Researcher: The target is 2-amino-4-hydroxy-6-hydroxymethyldihydropteridine pyrophosphokinase from Segatella.

Target sequence: MSNSVKIILSIGSNVNQMENVLYAKSLLKCLLDNIHFTEMIWTEPIGIVSDKYVNCMAEAMTAMHLDKLQFELKKIEQLCGRQPEDKERGTVHMDIDILKYGDKRLHLKDWERPYVKQLMVLL

Starting minibinder: MSLESIFRLVKRLFARIRELGFGSDKMEEVEEALIEMIKDNIDSSEEEIEKRFDDLIKEAKKNQ

Predicted structure:
Amino acid sequence: MSNSVKIILSIGSNVNQMENVLYAKSLLKCLLDNIHFTEMIWTEPIGIVSDKYVNCMAEAMTAMHLDKLQFELKKIEQLCGRQPEDKERGTVHMDIDILKYGDKRLHLKDWERPYVKQLMVLL
Amino acid sequence: MSLESIFRLVKRLFARIRELGFGSDKMEEVEEALIEMIKDNIDSSEEEIEKRFDDLIKEAKKNQ
């Protein structure tokens, strides 16, 4: 019996955007099973003025429990340079959010964002 | 291999690809091939991965 669940991730960066997304894609491909990435798109920042974002989404399979998956994704964000002061600076080296884990939806406000709706249909 | 070790490897090898100056379409192709190569060889020694990287670059230059 398979213990794997299907997950959906959103991925975004507004500094060294292409490089950081490529690093994240490389790490996620090693971490997760059967991963598929959407195209990358450029989006405008929300809130404080910053550089544009690059966003993509992914679907994958994992046997990890949610808490373990969250822990591993946080490590990827930290490796890409996430620091506590980034919020004040409006910088996002790497954000990887779980939008869906099996039948559980997470980050519910993000599901309403135009870029999420745009990319979700490509999964 | 740990996420930290994979990250260091990824950064190093991508930096070497960028130094080679492929055109944008070819660069994208090479980058995706590198991602696959790293995934396929995460249990190999760094020496073996370096050898496969050199082969990947040699092939990319032949088809450039």

Modeller: All structures and effects of sequence changes here are computed predictions, not measurements.

Researcher: What happens to binding with Arg52→His + Asp55→Glu in the binder?

Modeller: It is predicted to go up, so this becomes the working design. Both positions lie in helix 3, with no steady target contact before or after. Elsewhere, binder Leu3 loses target Leu27. The contacts don't explain the gain.

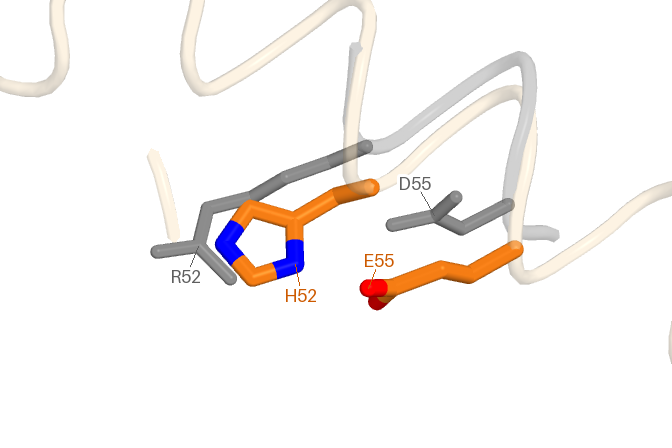
Arg52→His + Asp55→Glu, with old side chains gray and new ones orange; target residues, blue in close-ups, are too distant to appear. Dashes in these pictures mark polar contacts in a single prediction; the discussion ignores those that don't recur across predictions.

Researcher: Can you help me understand how Phe7→Trp + Arg18→Pro + Glu32→Arg affects recognition?

Modeller: Predicted recognition suffers badly, and no reliable pose emerges. In helix 1, Phe7 sat against target Tyr23, Leu27, Leu79 and Cys80, while Arg18 only grazed the target. In helix 2, Glu32 formed a salt bridge with target Lys25. Tryptophan may crowd the patch, proline may disrupt the helix and arginine may repel the lysine, but their effects can't be separated.

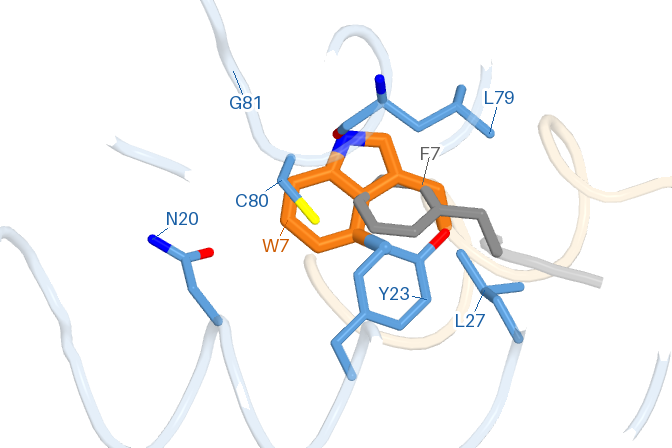
Phe7→Trp with target Tyr23, Leu27, Leu79 and Cys80.

Researcher: How would Arg18→Lys change engagement with the target?

Modeller: Modelled engagement stays about the same. Arginine brushed target Glu19 and Tyr23, whereas lysine forms a salt bridge with Glu19. Meanwhile binder Phe14 loses target Tyr23, which may offset any benefit. Arg18 stays.

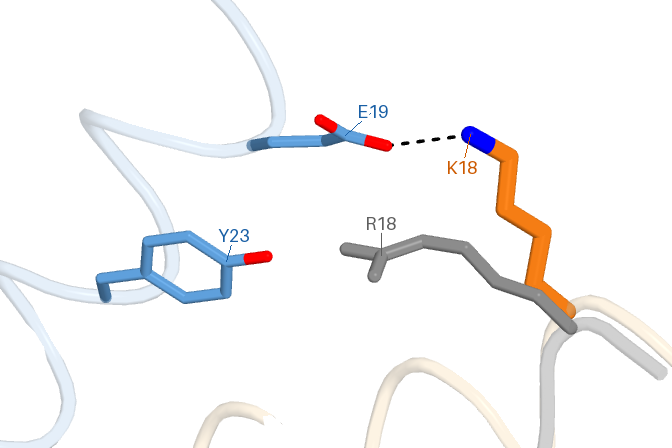
Arg18→Lys with target Glu19 and Tyr23.

Researcher: Is Glu31→Val + Glu32→Ile likely to make the binder stickier?

Modeller: No, it is predicted to be far less sticky, without a dependable pose. Glu31 rested on target Leu22, and Glu32 paired with target Lys25. Isoleucine cannot make that salt bridge, and two beta-branched residues side by side may also unsettle helix 2.

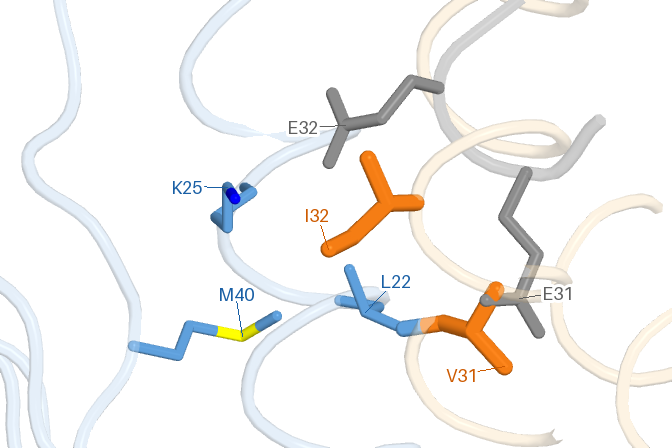
Glu31→Val + Glu32→Ile with target Leu22, Lys25 and Met40.

Researcher: What verdict would you give Glu4→Gln + Phe14→Leu?

Modeller: Unfavourable; predicted binding drops sharply and the pose is uncertain. Both sit in helix 1, where Glu4 skimmed target Lys75 and Leu79, and Phe14 lay against target Leu22 and Tyr23. Losing the broad aromatic ring is a plausible cause, though the lost charge could also matter.

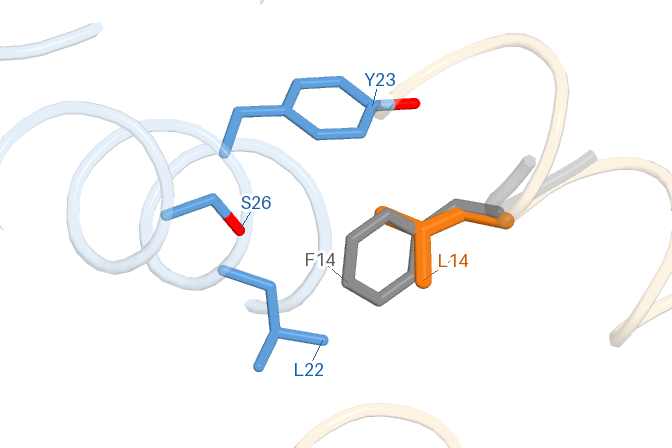
Phe14→Leu, overlaid on the earlier pose, with target Leu22, Tyr23 and Ser26.

Researcher: What happens to binding with Phe14→Leu + Glu31→Ala?

Modeller: It likely goes down a long way. Leu14 keeps target Tyr23 but no longer reaches Leu22, which Ala31 still touches. Binder Leu3 regains target Leu27, and binder Lys39 loses target Cys30. Both designs with Leu14 fare poorly, suggesting the ring matters, although neither isolates it.

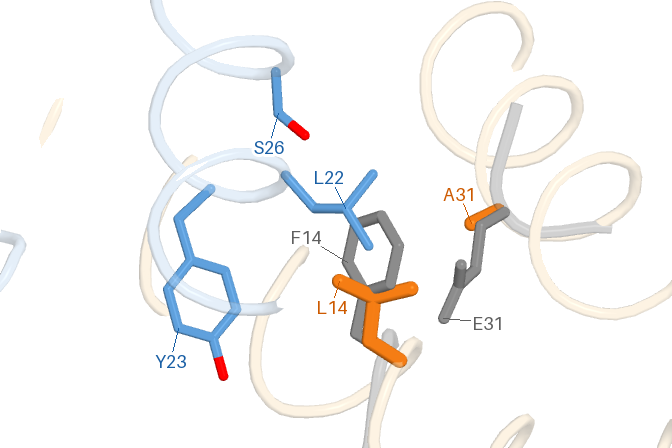
Phe14→Leu + Glu31→Ala with target Leu22, Tyr23 and Ser26.

Researcher: What does Leu3→Tyr + Val10→Leu + Lys39→Gln do to recognition?

Modeller: Recognition suffers greatly in the prediction, which finds no convincing pose. In helix 1, Leu3 lay on target Glu72 and Lys75, and Val10 on Tyr23 and Ser26. In helix 2, Lys39 met target Lys29 and Cys30. The larger side chains at 3 and 10 may not fit, but no single change can be blamed.

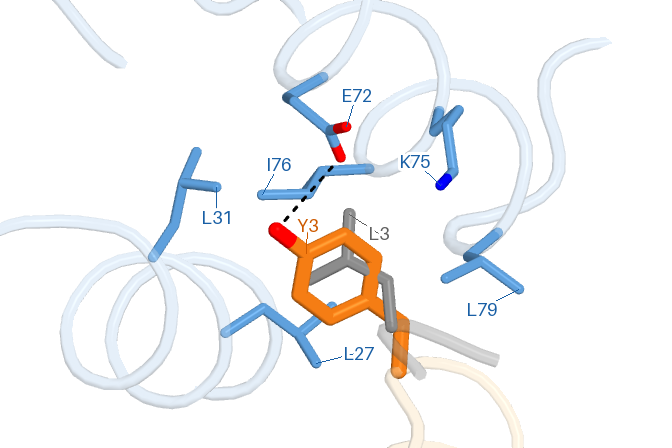
Leu3→Tyr with target Leu27, Glu72, Lys75 and Leu79.

Researcher: How would Val10→Ala alter engagement?

Modeller: It is expected to weaken engagement greatly, leaving no trustworthy pose. Valine's methyl groups sat against target Tyr23 and Ser26, between binder Phe7 and Phe14 on the same helical face. Alanine probably leaves a gap in that hydrophobic stripe.

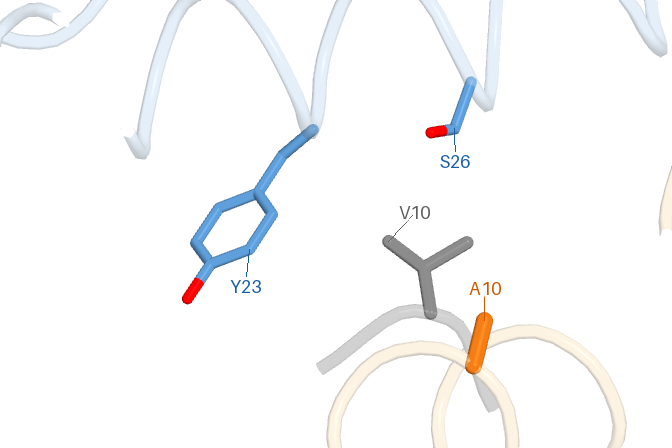
Val10→Ala, overlaid on the earlier pose, with target Tyr23 and Ser26.

Researcher: Is Ile6→Met likely to make it stickier?

Modeller: No, likely much less sticky. Methionine at this helix 1 position touches target Leu27 and Cys30 just as isoleucine did, while binder Lys39 loses Cys30. That hardly explains so large a drop. Perhaps a compact, branched side chain fits better than a long, flexible one.

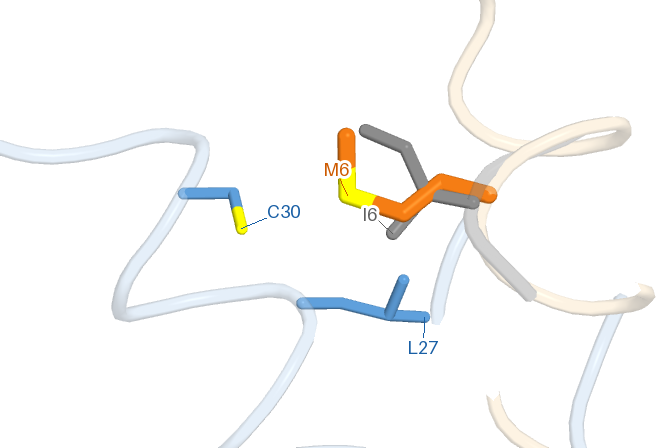
Ile6→Met with target Leu27 and Cys30.

Researcher: What is your verdict on Leu3→Ile + Arg18→Asn?

Modeller: Strongly unfavourable for predicted binding, with no settled pose. Isoleucine branches closer to the backbone than leucine and may sit differently against target Glu72 and Lys75. Asparagine removes the positive charge near target Glu19, which lysine preserved. Either could be responsible.

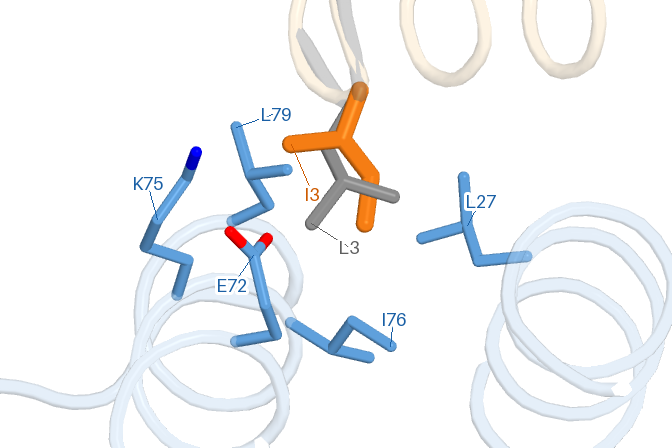
Leu3→Ile with target Leu27, Glu72, Lys75 and Leu79.

Researcher: What happens to binding in the Leu3→Trp variant?

Modeller: Predicted binding falls steeply. Tryptophan keeps target Glu72 but trades Lys75 for Cys30 and Leu31, and the binder shifts. Its Ile6 comes off target Leu27 and Cys30, and its Val10 off target Tyr23. The bulky ring seems to find room at the expense of the rest of helix 1.

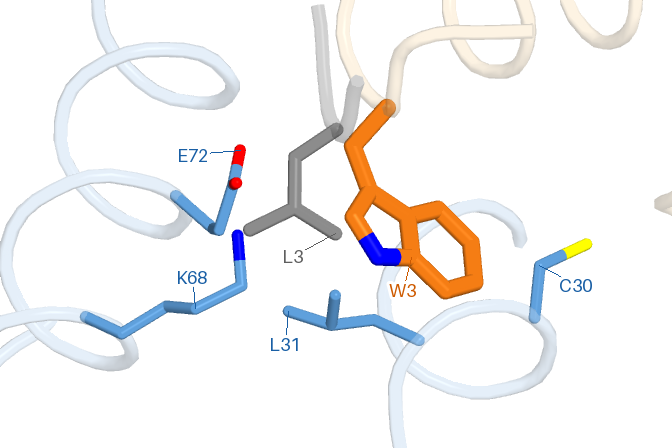
Leu3→Trp, with the old binder overlaid on the new pose, beside target Cys30, Leu31, Lys68 and Glu72.

Researcher: Help me understand the effect of Phe7→Gln + Ile35→Val + Ile38→Thr on recognition.

Modeller: Modelled recognition is far poorer, and the binder cannot be placed reliably. Glutamine puts a polar group where Phe7 covered a largely hydrophobic patch. In helix 2, Ile35 lay on target Ser26 and Lys29, and Ile38 grazed Cys30. All three changes remove nonpolar surface, so any of them may contribute.

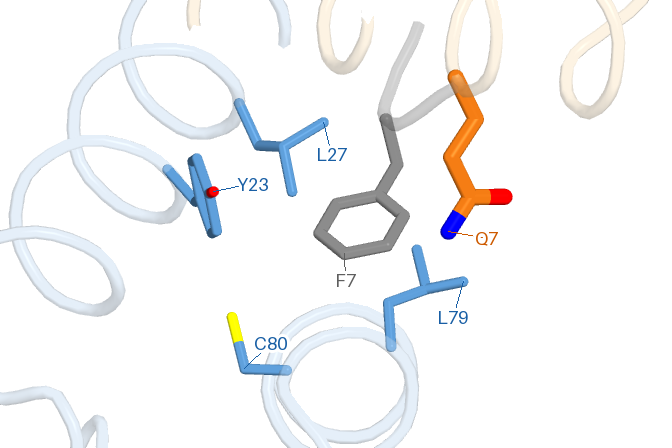
Phe7→Gln, overlaid on the earlier pose, with target Tyr23, Leu27, Leu79 and Cys80.

Researcher: How would Glu31→Tyr change engagement?

Modeller: It weakens predicted engagement. Tyrosine keeps the contact with target Leu22 and adds a hydrogen bond to target Glu19, so the contacts don't account for the loss. An extra hydrogen bond need not pay off, since both partners must give up bonds to water.

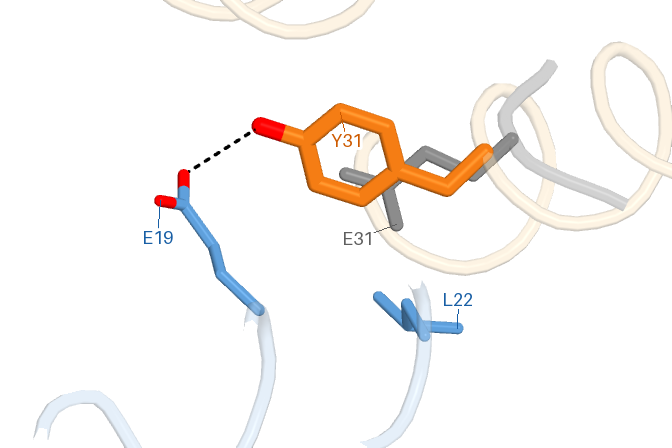
Glu31→Tyr with target Glu19 and Leu22.

Researcher: Is Lys39→Gly likely to make the binder stickier?

Modeller: Yes, likely stickier, and it joins the working design. Lysine lay against target Lys29 and Cys30, which glycine only brushes. Removing a positive charge beside Lys29 may relieve repulsion, or losing the side chain may let helix 2 settle better. Both are inferences.

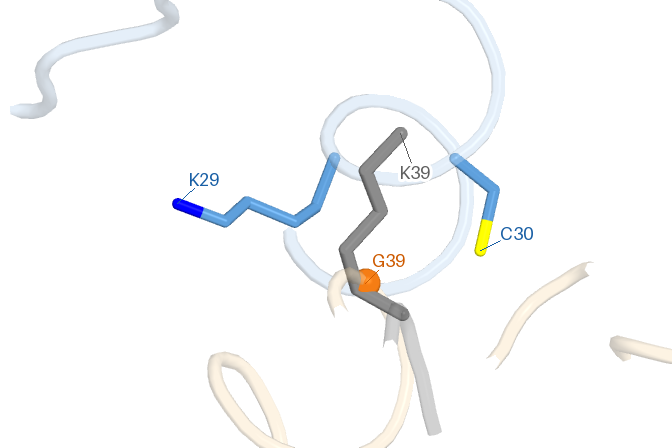
Lys39→Gly with target Lys29 and Cys30.

Researcher: What verdict does Ile6→Tyr get?

Modeller: Unfavourable; computed binding goes down heavily. Tyrosine holds target Cys30 but loses Leu27. Binder Leu3 picks up target Leu79, while binder Ile35 leaves target Ser26. Together with the methionine result, this suggests that position 6 needs isoleucine's compact shape.

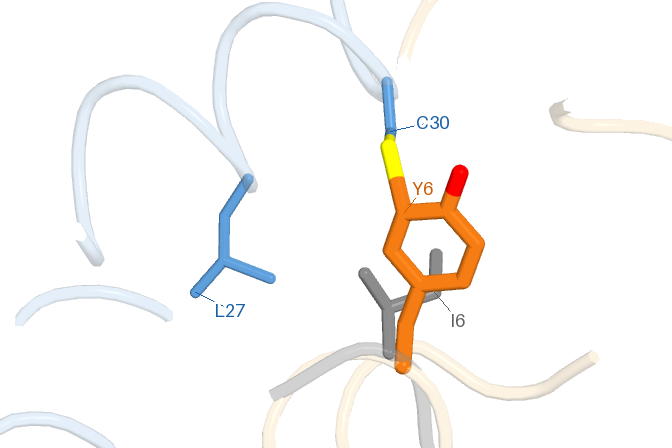
Ile6→Tyr with target Leu27 and Cys30.

Researcher: What happens to binding with Gly23→Ser?

Modeller: It likely stays put. This binder position is in the loop between helices 1 and 2, and neither residue makes steady contact with the target. The working design keeps glycine.

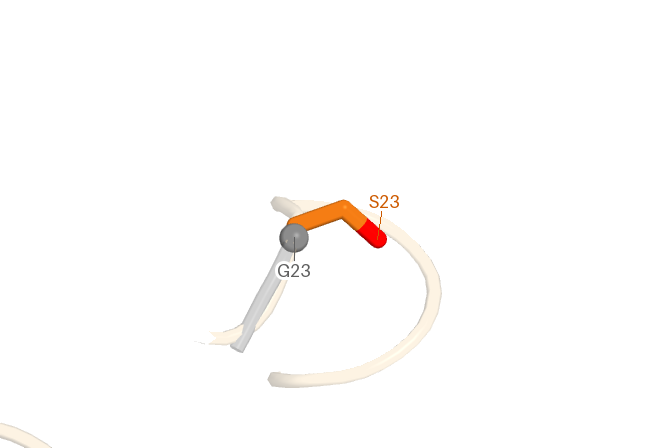
Gly23→Ser, with no target residue near enough to draw.

Researcher: How does Phe7→Val affect recognition?

Modeller: Predicted recognition suffers severely. Valine retains target Leu27 and Leu79 but loses Tyr23 and Cys80. Binder Leu3 gains target Leu79, and binder Lys11 forms a hydrogen bond to that residue's backbone, without making up the loss. Hydrophobicity alone seems insufficient here, as valine cannot span the patch.

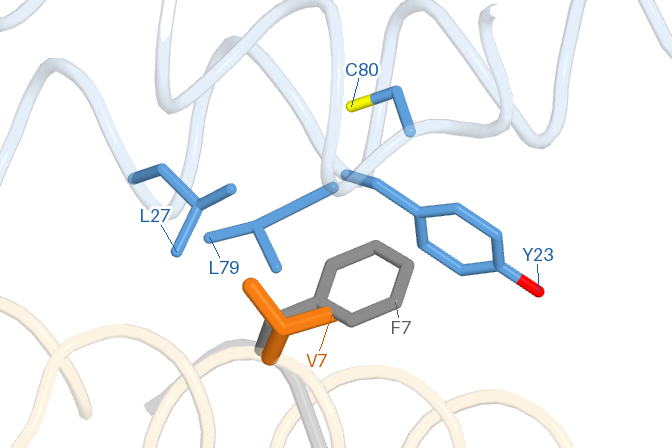
Phe7→Val with target Tyr23, Leu27, Leu79 and Cys80.

Researcher: How would Glu31→Asn + Asp40→Glu + Ile42→Ser change engagement?

Modeller: It strengthens modelled engagement, and all three enter the working design. Asn31 still rests on target Leu22, and Ser42, in the loop after helix 2, still meets target Cys30. Position 40 has no steady target contact either way. Binder Val10, Arg18 and Ile35 lose target Tyr23, Glu19 and Ser26 respectively. The contacts leave the gain unexplained, and no one change can take the credit.

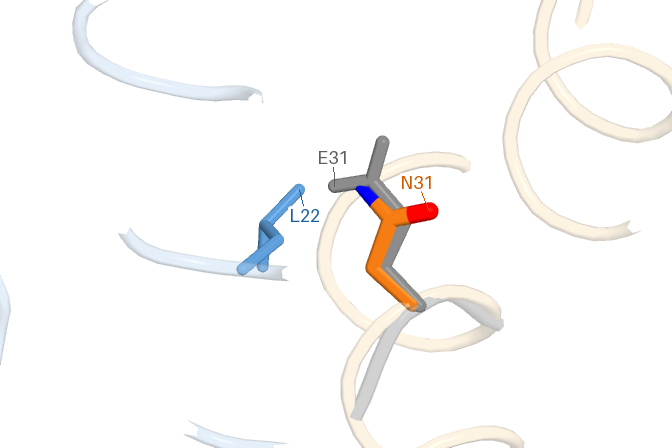
Glu31→Asn with target Leu22.

Researcher: Is Glu4→Lys + Ile35→Val + Glu36→Gln likely to make it stickier?

Modeller: No, it is predicted to be far less sticky. Position 4 loses target Leu79, position 36 loses its salt bridge with target Lys29, and Val35 touches Ser26 and Lys29 instead of Lys25 and Lys29. The binder shifts: its Leu3 and Ile6 leave target Leu27, and its Leu3 and Phe7 reach target Leu31. Removing acidic groups near a lysine-rich surface may hurt, though the smaller valine could too.

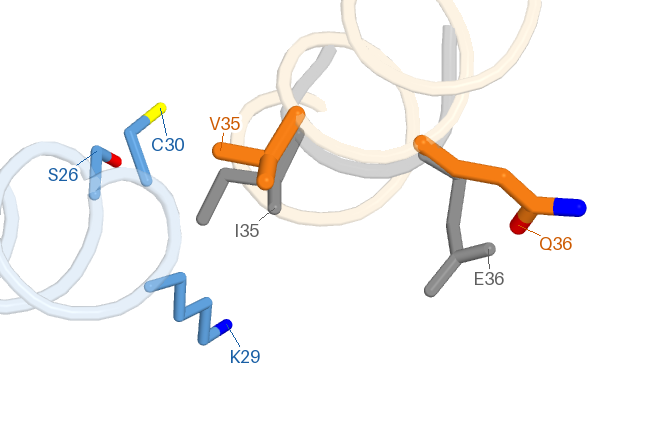
Ile35→Val + Glu36→Gln, with the old binder overlaid on the new pose, beside target Ser26, Lys29 and Cys30.

Researcher: Which design is best overall?

Modeller: The one carrying Glu31→Asn + Lys39→Gly + Asp40→Glu + Ile42→Ser + Arg52→His + Asp55→Glu. It is predicted to bind far better than the start, with a confidently modelled interface.

Final sequence: MSLESIFRLVKRLFARIRELGFGSDKMEEVNEALIEMIGENSDSSEEEIEKHFDELIKEAKKNQ

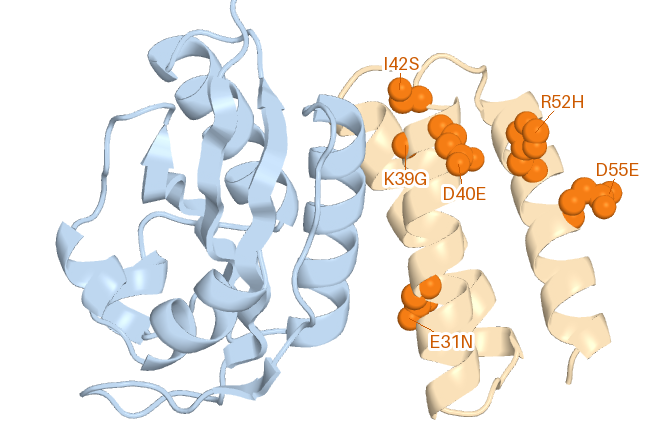
The final complex, target pale blue and binder pale orange, with side chains that differ from the start as orange spheres.

Researcher: So what does this target want from a binder?

Modeller: The predictions favour a closely fitted hydrophobic stripe on binder helix 1. Phe7 spans target Tyr23, Leu27, Leu79 and Cys80. Leu3 meets Leu27 and Lys75, Ile6 meets Leu27 and Cys30, Val10 meets Ser26, and Phe14 covers Leu22 and Tyr23. Binder Glu4 and Lys11 flank the stripe, against target Leu79 and Tyr23.

On helix 2, they favour acidic Glu32 and Glu36 facing target Lys25 and Lys29, with Ile35 resting on both lysines. The evidence for those three, and for Phe14, comes only from combined changes. Glycine is preferred to lysine at binder position 39, and small polar residues are accepted at 31 and 42.

The predictions argue against shrinking Phe7 or Val10, replacing Ile6 with a longer or aromatic side chain, and putting a bulky ring at 3 or 31. They favour preserving the existing fit over adding a hydrogen bond or salt bridge at its edge.